User: A glutamine on one strand of my target, a DUF2796 domain-containing protein from Saccharobesus litoralis, lies against all three helices of an 83-residue minibinder.

The target sequence is: MGLACGLFACSTVVNAEIHQAHVHGEAELMLVLEHNKLAIEITTPAANLVGFEYQASTKQEKQAVAKAQAYLRQANKVFTLTGGDCHLHHSHADFSSVLTSHDQHHDDHDKHAHDKQTHEKHSDHHKEHEKHAHSDHKAHSDQHGEVTASYEFECNNASELTAITVNLFSQFSALYKINASWISTTQQGANVLTKNQAQLRLNR

The starting binder is: SAEEEARIRREGRATLQKGAPVVQKVQAKIAAGELTPQETEDLADLYIIYLRIAERLPPGEPLKPILLKAAELSYSLLKKIAS

This is the structural model for those sequences.
Amino acid sequence: MGLACGLFACSTVVNAEIHQAHVHGEAELMLVLEHNKLAIEITTPAANLVGFEYQASTKQEKQAVAKAQAYLRQANKVFTLTGGDCHLHHSHADFSSVLTSHDQHHDDHDKHAHDKQTHEKHSDHHKEHEKHAHSDHKAHSDQHGEVTASYEFECNNASELTAITVNLFSQFSALYKINASWISTTQQGANVLTKNQAQLRLNR
Amino acid sequence: SAEEEARIRREGRATLQKGAPVVQKVQAKIAAGELTPQETEDLADLYIIYLRIAERLPPGEPLKPILLKAAELSYSLLKKIAS
Repeated sequence: MGLACGLFACSTVVNAEIHQAHVHGEAELMLVLEHNKLAIEITTPAANLVGFEYQASTKQEKQAVAKAQAYLRQANKVFTLTGGDCHLHHSHADFSSVLTSHDQHHDDHDKHAHDKQTHEKHSDHHKEHEKHAHSDHKAHSDQHGEVTASYEFECNNASELTAITVNLFSQFSALYKINASWISTTQQGANVLTKNQAQLRLNR
Repeated sequence: SAEEEARIRREGRATLQKGAPVVQKVQAKIAAGELTPQETEDLADLYIIYLRIAERLPPGEPLKPILLKAAELSYSLLKKIAS
């Protein structure tokens, strides 16, 4: 009769089976607090910020990227830090999934009208045949263009940091949910943030 | 293998999300000694998973030290349970 608890050895509370990582409207936030340093990383499908996930080519698309970049650089607007007396030391936003370095450096008004002359004395590079690769194939087959933004703060009173408010929802209407994780030396937590509940409480 | 690294990063982030309640439950119950064997095993499994994901990431990957820190926290709690 004693076949009690030997049957269920499934201990995979953390299920690594199927992970749906790329969900439009959702982003991931990771926060690490170690001594006096606060690191925050946001990862999101690019469409949540700019409305597409292919390399920007039109003026409107490039402007959407530039606007998103400019907002994300303003850490004091992106985050409201409650307590801790934290100051930004470093930030970086990686939009390379929707930009091409050649297009940014090459298309700065190198007027194709001048290229149509039979005598092309140009200092510009002739790598434009590789730009064709970002047309239809890139736009529809790459639905996982992601943007990563990283922030590092130094906090004079890190033990007094109690909450972080994430101010992205009003700026980016396509974003409705952030899956936040946080880790300190002594604690780990997770929260789902929305427009109506945008505060990540650390709870020590 | 950039696509594989991206998949490993997504796995690591998902594991941190799903692992947080496991850690929080242990922290809430550890002082009273009220942990079940399953809860302890779940934490031990989580520790191993954090390490295995971290080992699959290249040394310069920012997520790697984060996963190692999460593993360190899980290990410190396991030691406290054993004492």

How do they meet?

Advisor: Every structure and outcome here is computed, with no experimental confirmation. That glutamine is the target's Gln188, which hydrogen-bonds to the binder's Leu16, Gln24 and Tyr50. The binder's first and third helices lie across neighbouring target strands carrying Met30, Val32, Ser181 and Ile183. Each variant is compared with the template, the best design so far.

User: Is the binder's Val22 to Ile variant predicted to be the better binder?

Advisor: No, predicted comparable. Neither side chain keeps a steady contact with the target from this spot on the first helix, so the extra carbon probably has nothing to grip.

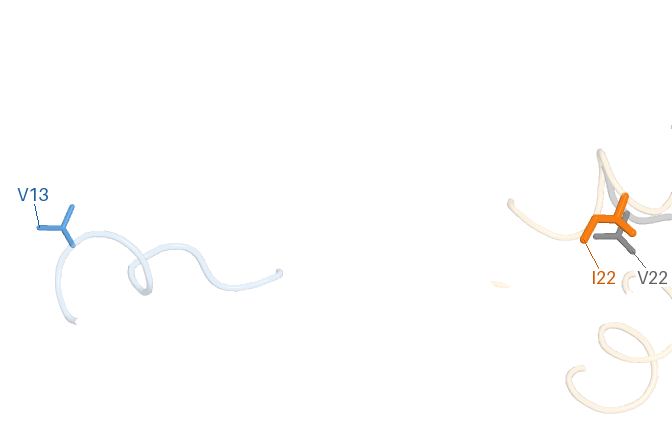
Val22 to Ile near the target's Val13, with the old side chain gray, the new one orange and target residues blue. The close-ups each come from a single predicted structure, whose polar contacts are dashed; the discussion ignores those that don't recur across predictions.

User: Is predicted binding impaired by Arg13 to Ser?

Advisor: No, it's preserved. On the first helix, arginine rests on the target's Met30 and Thr43, while serine meets Glu28. The binder shifts, bringing its Ile49 against the target's Val14 and its Pro62 against Glu41. Either arginine contributes little or these contacts compensate.

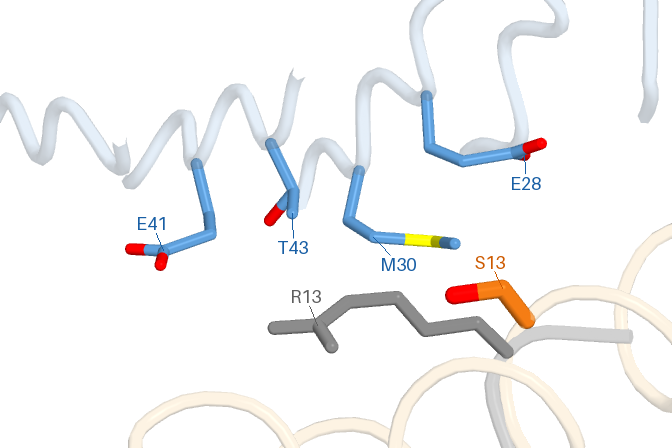
Arg13 to Ser, with the target's Glu28, Met30, Glu41 and Thr43.

User: Can you tell me whether Lys69 to Tyr improves or worsens predicted binding?

Advisor: It worsens it greatly. Lys69, on the third helix, lies along the target's Val32 and Ile183 and forms a salt bridge with Glu34. The tyrosine variant has no reliable placement to inspect, but losing the positive charge is a plausible cause.

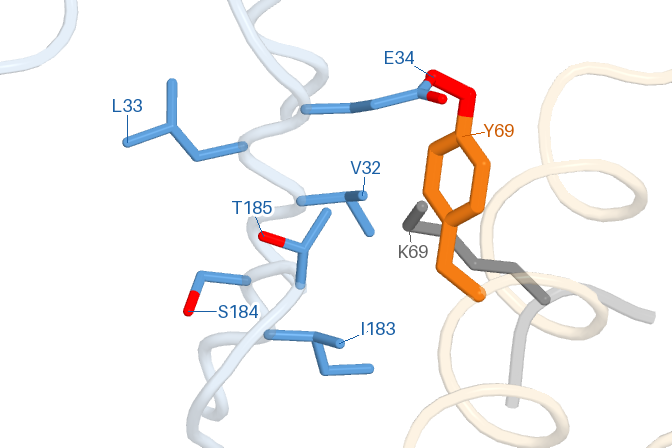
Lys69 to Tyr, with the target's Val32, Glu34 and Ile183.

User: Is Gln17 to Glu expected to be deleterious to binding?

Advisor: Yes, severely. From the first helix, Gln17 hydrogen-bonds to the target's Ser181 and the backbone of Asn179 and Ala180. With glutamate, how the binder sits becomes uncertain. Glutamate has a similar shape but cannot donate hydrogen bonds, which this site probably requires.

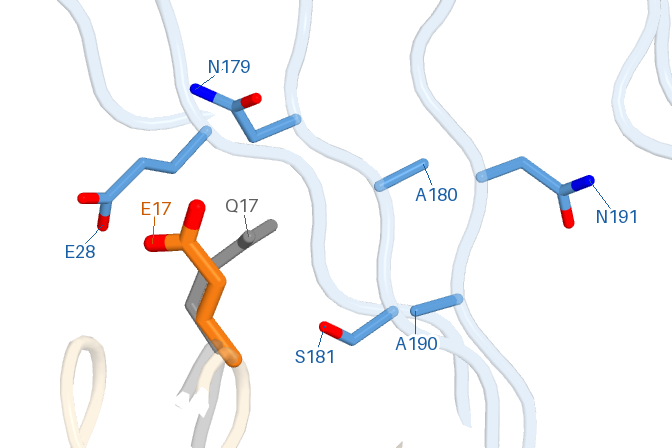
Gln17 to Glu, with the target's Asn179, Ala180 and Ser181.

User: Tell me plainly whether Lys69 to Arg is predicted to help or harm binding.

Advisor: Neither, really. The binder shifts, and arginine gives up the packing on the target's Val32 and Ile183 but keeps the salt bridge to Glu34. Taken with the tyrosine result, this suggests that charge matters most here.

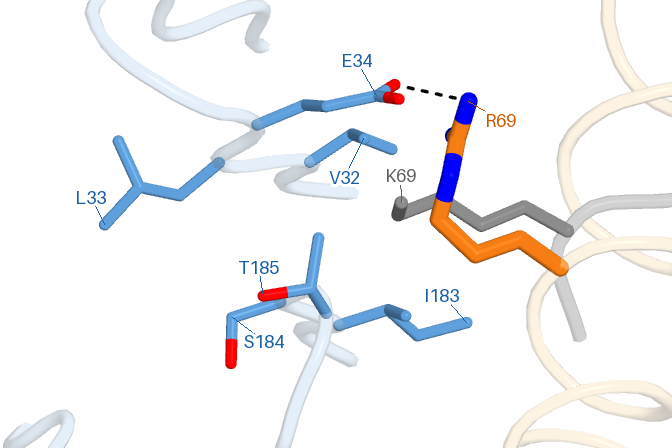
Lys69 to Arg, with the target's Val32, Glu34 and Ile183.

User: Is the Arg13 to Phe variant predicted to bind better?

Advisor: Yes, far better, and it becomes the template. Where arginine lay on the target's Met30 and Thr43, the ring settles against Glu28, Asn179 and Ser181 as the binder adjusts. Those residues are polar, but a flat, rigid ring can cover their carbon atoms, probably more snugly than flexible arginine or small serine.

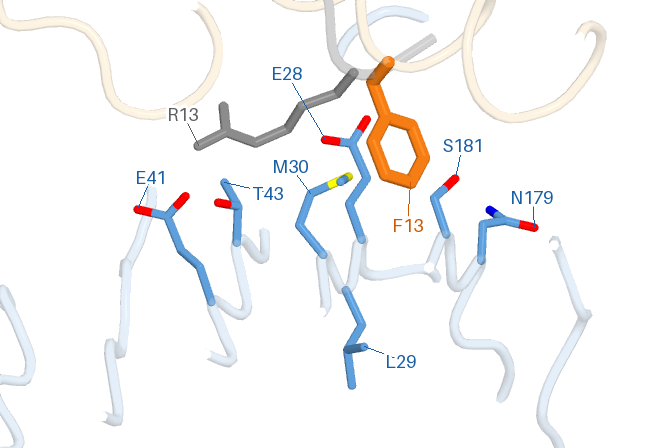
Arg13 to Phe, with the target's Glu28, Met30, Thr43, Asn179 and Ser181.

User: Is computed binding impaired by Phe13 to Gly?

Advisor: Yes, badly impaired. The ring's packing on the target's Glu28, Asn179 and Ser181 gives way to glancing contact with Met30 and Ser181. The binder shifts, its Pro62 reaching the target's Glu41 while its Lys69 leaves Val32. Glycine likely leaves a gap and may also loosen the helix.

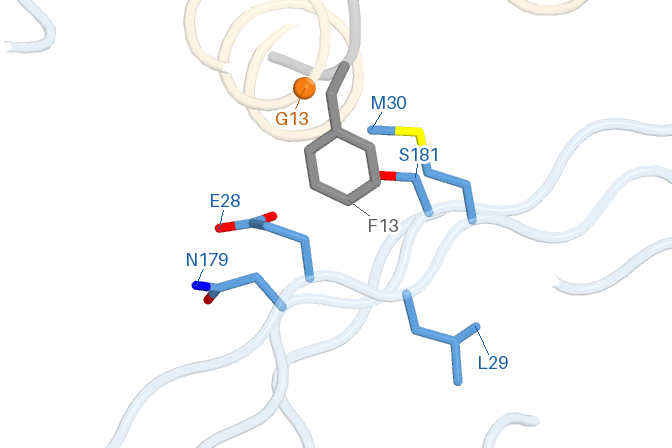
Phe13 to Gly, with the target's Glu28, Met30, Asn179 and Ser181.

User: Does Ile66 to Met improve or worsen modelled binding?

Advisor: It improves it, and this variant becomes the template, keeping Phe13. Isoleucine on the third helix touches the target's Met30 and Val32. Methionine retains both and extends to Ser181, Trp182 and Ile183, so its longer, unbranched chain seems to span this largely hydrophobic patch better. In the accompanying shift, the binder's Pro62 meets Glu41, while its Leu16 and Gln17 stop packing on Met30 and Asn179, respectively.

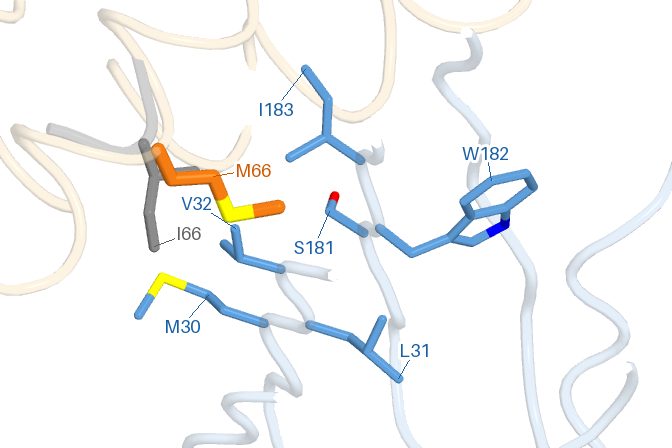
Ile66 to Met, with the target's Met30, Val32, Ser181, Trp182 and Ile183.

User: Is Leu16 to Glu predicted to be deleterious?

Advisor: Yes, deleterious. Leu16, on the first helix, has a backbone hydrogen bond with the target's Gln188. The variant docks differently, without that bond and with glutamate against Ile183. A charge beside that hydrophobic side chain may be costly enough to displace the binder.

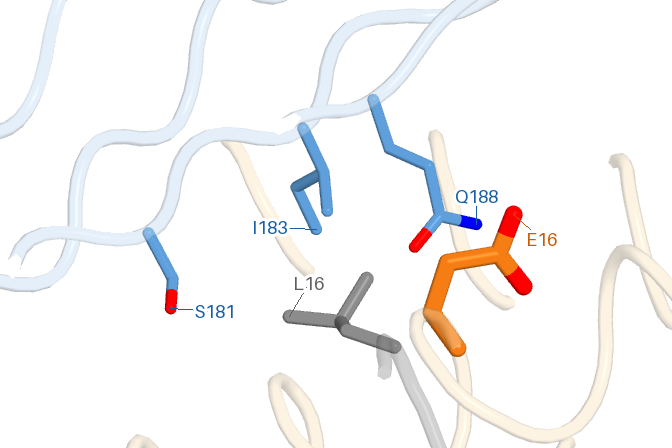
Leu16 to Glu, with the target's Ser181, Ile183 and Gln188.

User: Plainly, does returning Phe13 to Arg help or harm predicted binding?

Advisor: It harms it greatly. In this template the ring covers the target's Glu28, Met30, Asn179 and Ser181. Arginine keeps only Glu28 and Met30, and the binder shifts so that its Gln17 packs on Asn179 again. The ring's advantage appears to persist alongside Met66.

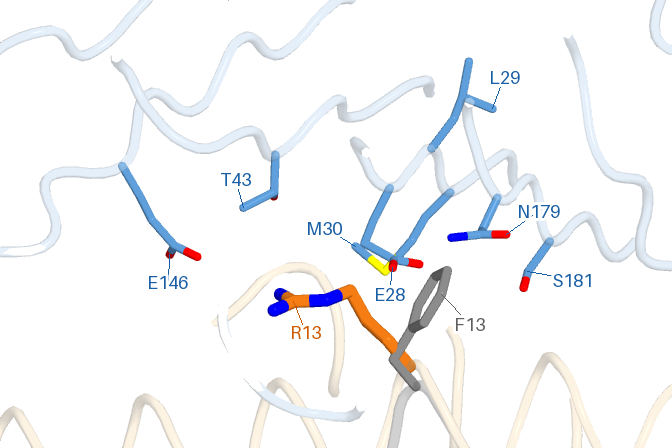
Phe13 to Arg, with the target's Glu28, Met30, Asn179 and Ser181.

User: Is the Leu73 to Ala variant predicted to be the better binder?

Advisor: No, predicted far worse. Leu73, on the third helix, presses against the target's Thr186, Gln187 and Gln188, whereas alanine only brushes the target's Ala16 in a shifted arrangement. The binder's Leu16 and Tyr50 lose their hydrogen bonds with Gln188, and its Ala20 loses its packing there. Leucine's bulk may hold that whole cluster together.

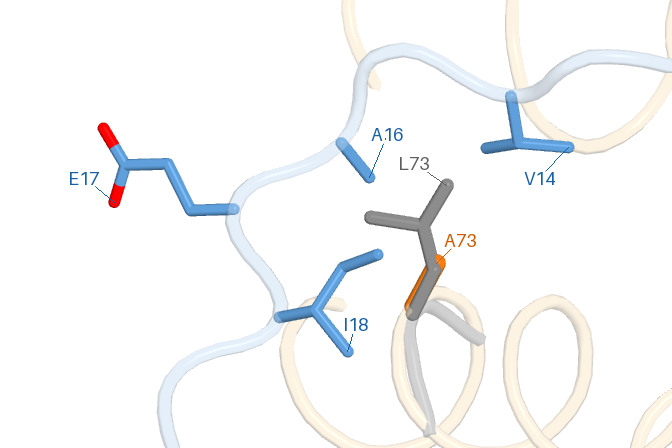
Leu73 to Ala, with the old binder laid onto the new pose and the target's Val14, Ala16, Glu17 and Ile18.

User: Is predicted binding impaired by Leu16 to Met?

Advisor: No, it's preserved. Methionine keeps the backbone hydrogen bond with the target's Gln188 and also leans on that residue, without a clear gain. Given the glutamate result, an uncharged, hydrophobic side chain seems to suffice.

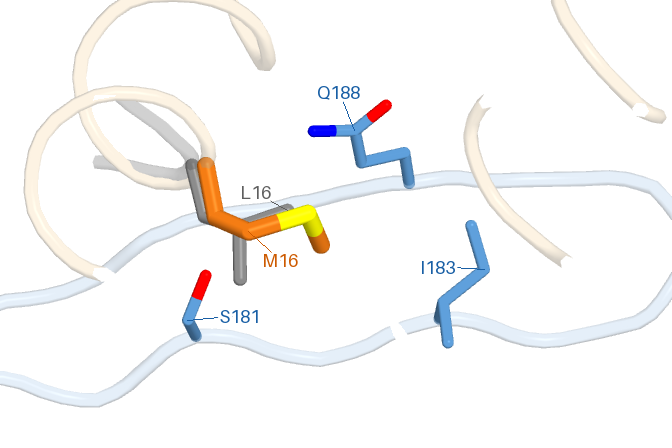
Leu16 to Met, with the target's Ser181, Ile183 and Gln188.

User: With Met66 in place, does Phe13 to Gly improve or worsen predicted binding?

Advisor: It worsens it. Of the ring's contacts with the target's Glu28, Met30, Asn179 and Ser181, only a faint touch on Ser181 survives. The binder shifts: its Leu16 trades the Gln188 hydrogen bond for packing on Ser181, and its Gln17 rests on Asn179. These neighbours apparently cannot replace the ring.

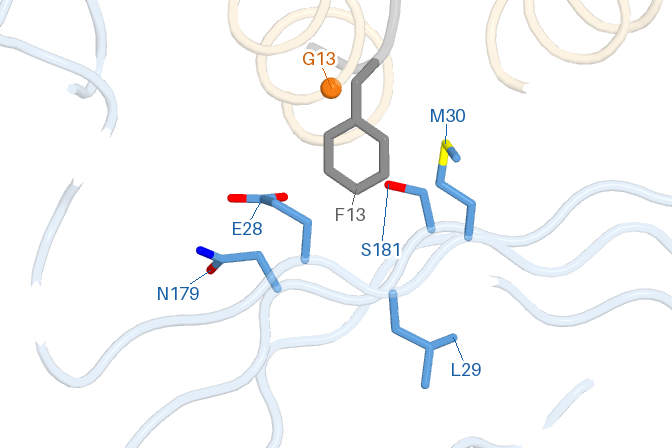
Phe13 to Gly in the Met66 template, with the target's Glu28, Met30, Asn179 and Ser181.

User: Is Gln17 to Glu expected to be deleterious in this template?

Advisor: Yes, deleterious. Glutamine hydrogen-bonds to the target's Ser181 and Ala180 backbone, while glutamate merely grazes His19, Asn179, Ser181 and Ala190. The binder's Ala14 gains contact with the target's His19, but the missing hydrogen bonds probably outweigh that.

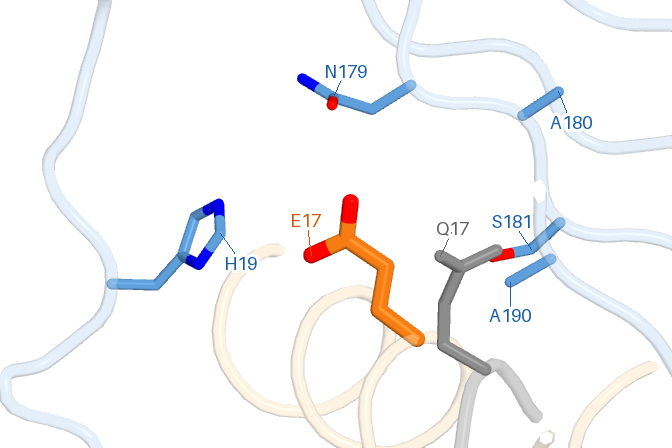
Gln17 to Glu, with the target's His19, Asn179, Ala180, Ser181 and Ala190.

User: Tell me whether Lys18 to Glu helps or harms computed binding.

Advisor: Neither, really. This first-helix lysine has no lasting contact with the target, and glutamate only skims the target's Val13. Reversing a charge seems to matter little at the margin of the interface.

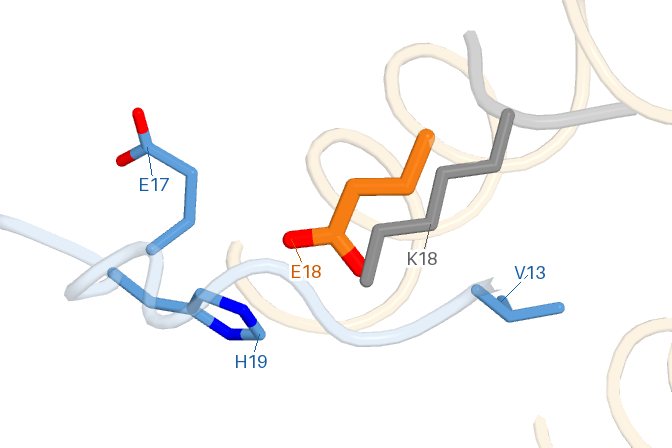
Lys18 to Glu, with the target's Val13, Glu17 and His19.

User: Is the Phe13 to Ala variant predicted to bind better?

Advisor: No, predicted worse. Alanine keeps the target's Glu28 but loses Met30, Asn179 and Ser181. The binder's Leu16 and Gln17 pick up Ser181 and Asn179, and its Glu3 comes near the similarly charged Asp142 of the target. Since alanine suits helices well, lost packing likely explains much of glycine's cost too.

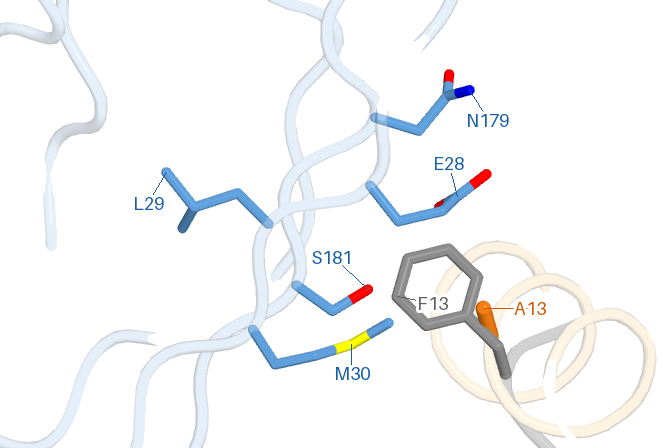
Phe13 to Ala, with the target's Glu28, Met30, Asn179 and Ser181.

User: Is modelled binding impaired by Lys18 to Ile?

Advisor: No, it's preserved. Isoleucine, like lysine, finds no consistent partner on the target, which fits the position's indifference to glutamate.

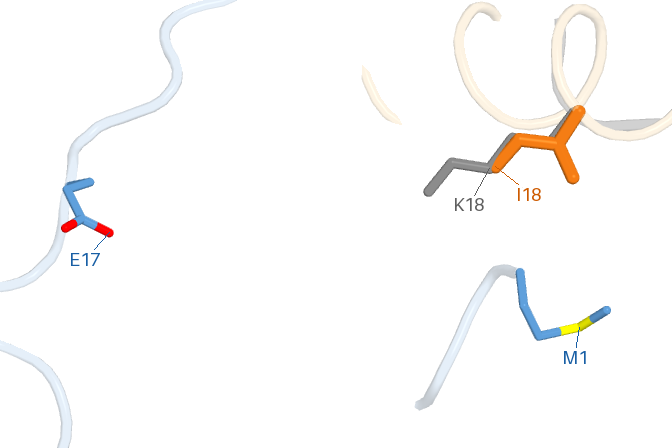
Lys18 to Ile, with the target's Met1 and Glu17.

User: Which design comes out best overall?

Advisor: The one carrying Arg13 to Phe and Ile66 to Met. It is predicted to bind far better than the starting design, with a confidently modelled interface.

Its sequence is: SAEEEARIRREGFATLQKGAPVVQKVQAKIAAGELTPQETEDLADLYIIYLRIAERLPPGEPLKPMLLKAAELSYSLLKKIAS

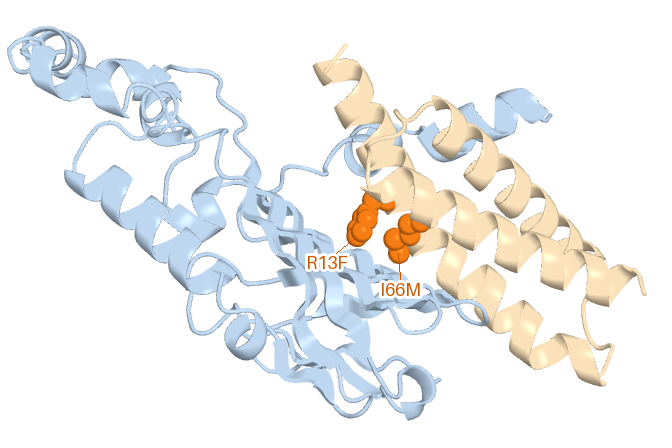
The final complex, with the target pale blue, the binder pale orange and the side chains that differ from the start as orange spheres.

User: What does this target want from a binder?

Advisor: The predictions favor an aromatic ring at binder position 13, covering the target's Glu28, Met30, Asn179 and Ser181, and a long, flexible hydrophobic chain at 66, reaching from Met30 and Val32 to Ile183. They also favor glutamine at 17 for hydrogen bonds to Ala180 and Ser181, lysine or arginine at 69 facing Glu34, and leucine's bulk at 73 against Thr186, Gln187 and Gln188. Leucine or methionine suits position 16. The binder's Ala20, Val23, Gln24 and Tyr50 also surround Gln188, though none is tested by mutation, while positions 18 and 22 tolerate the changes tried.

The predictions argue against small residues or arginine at 13, glutamate at 16 or 17, tyrosine at 69 and alanine at 73.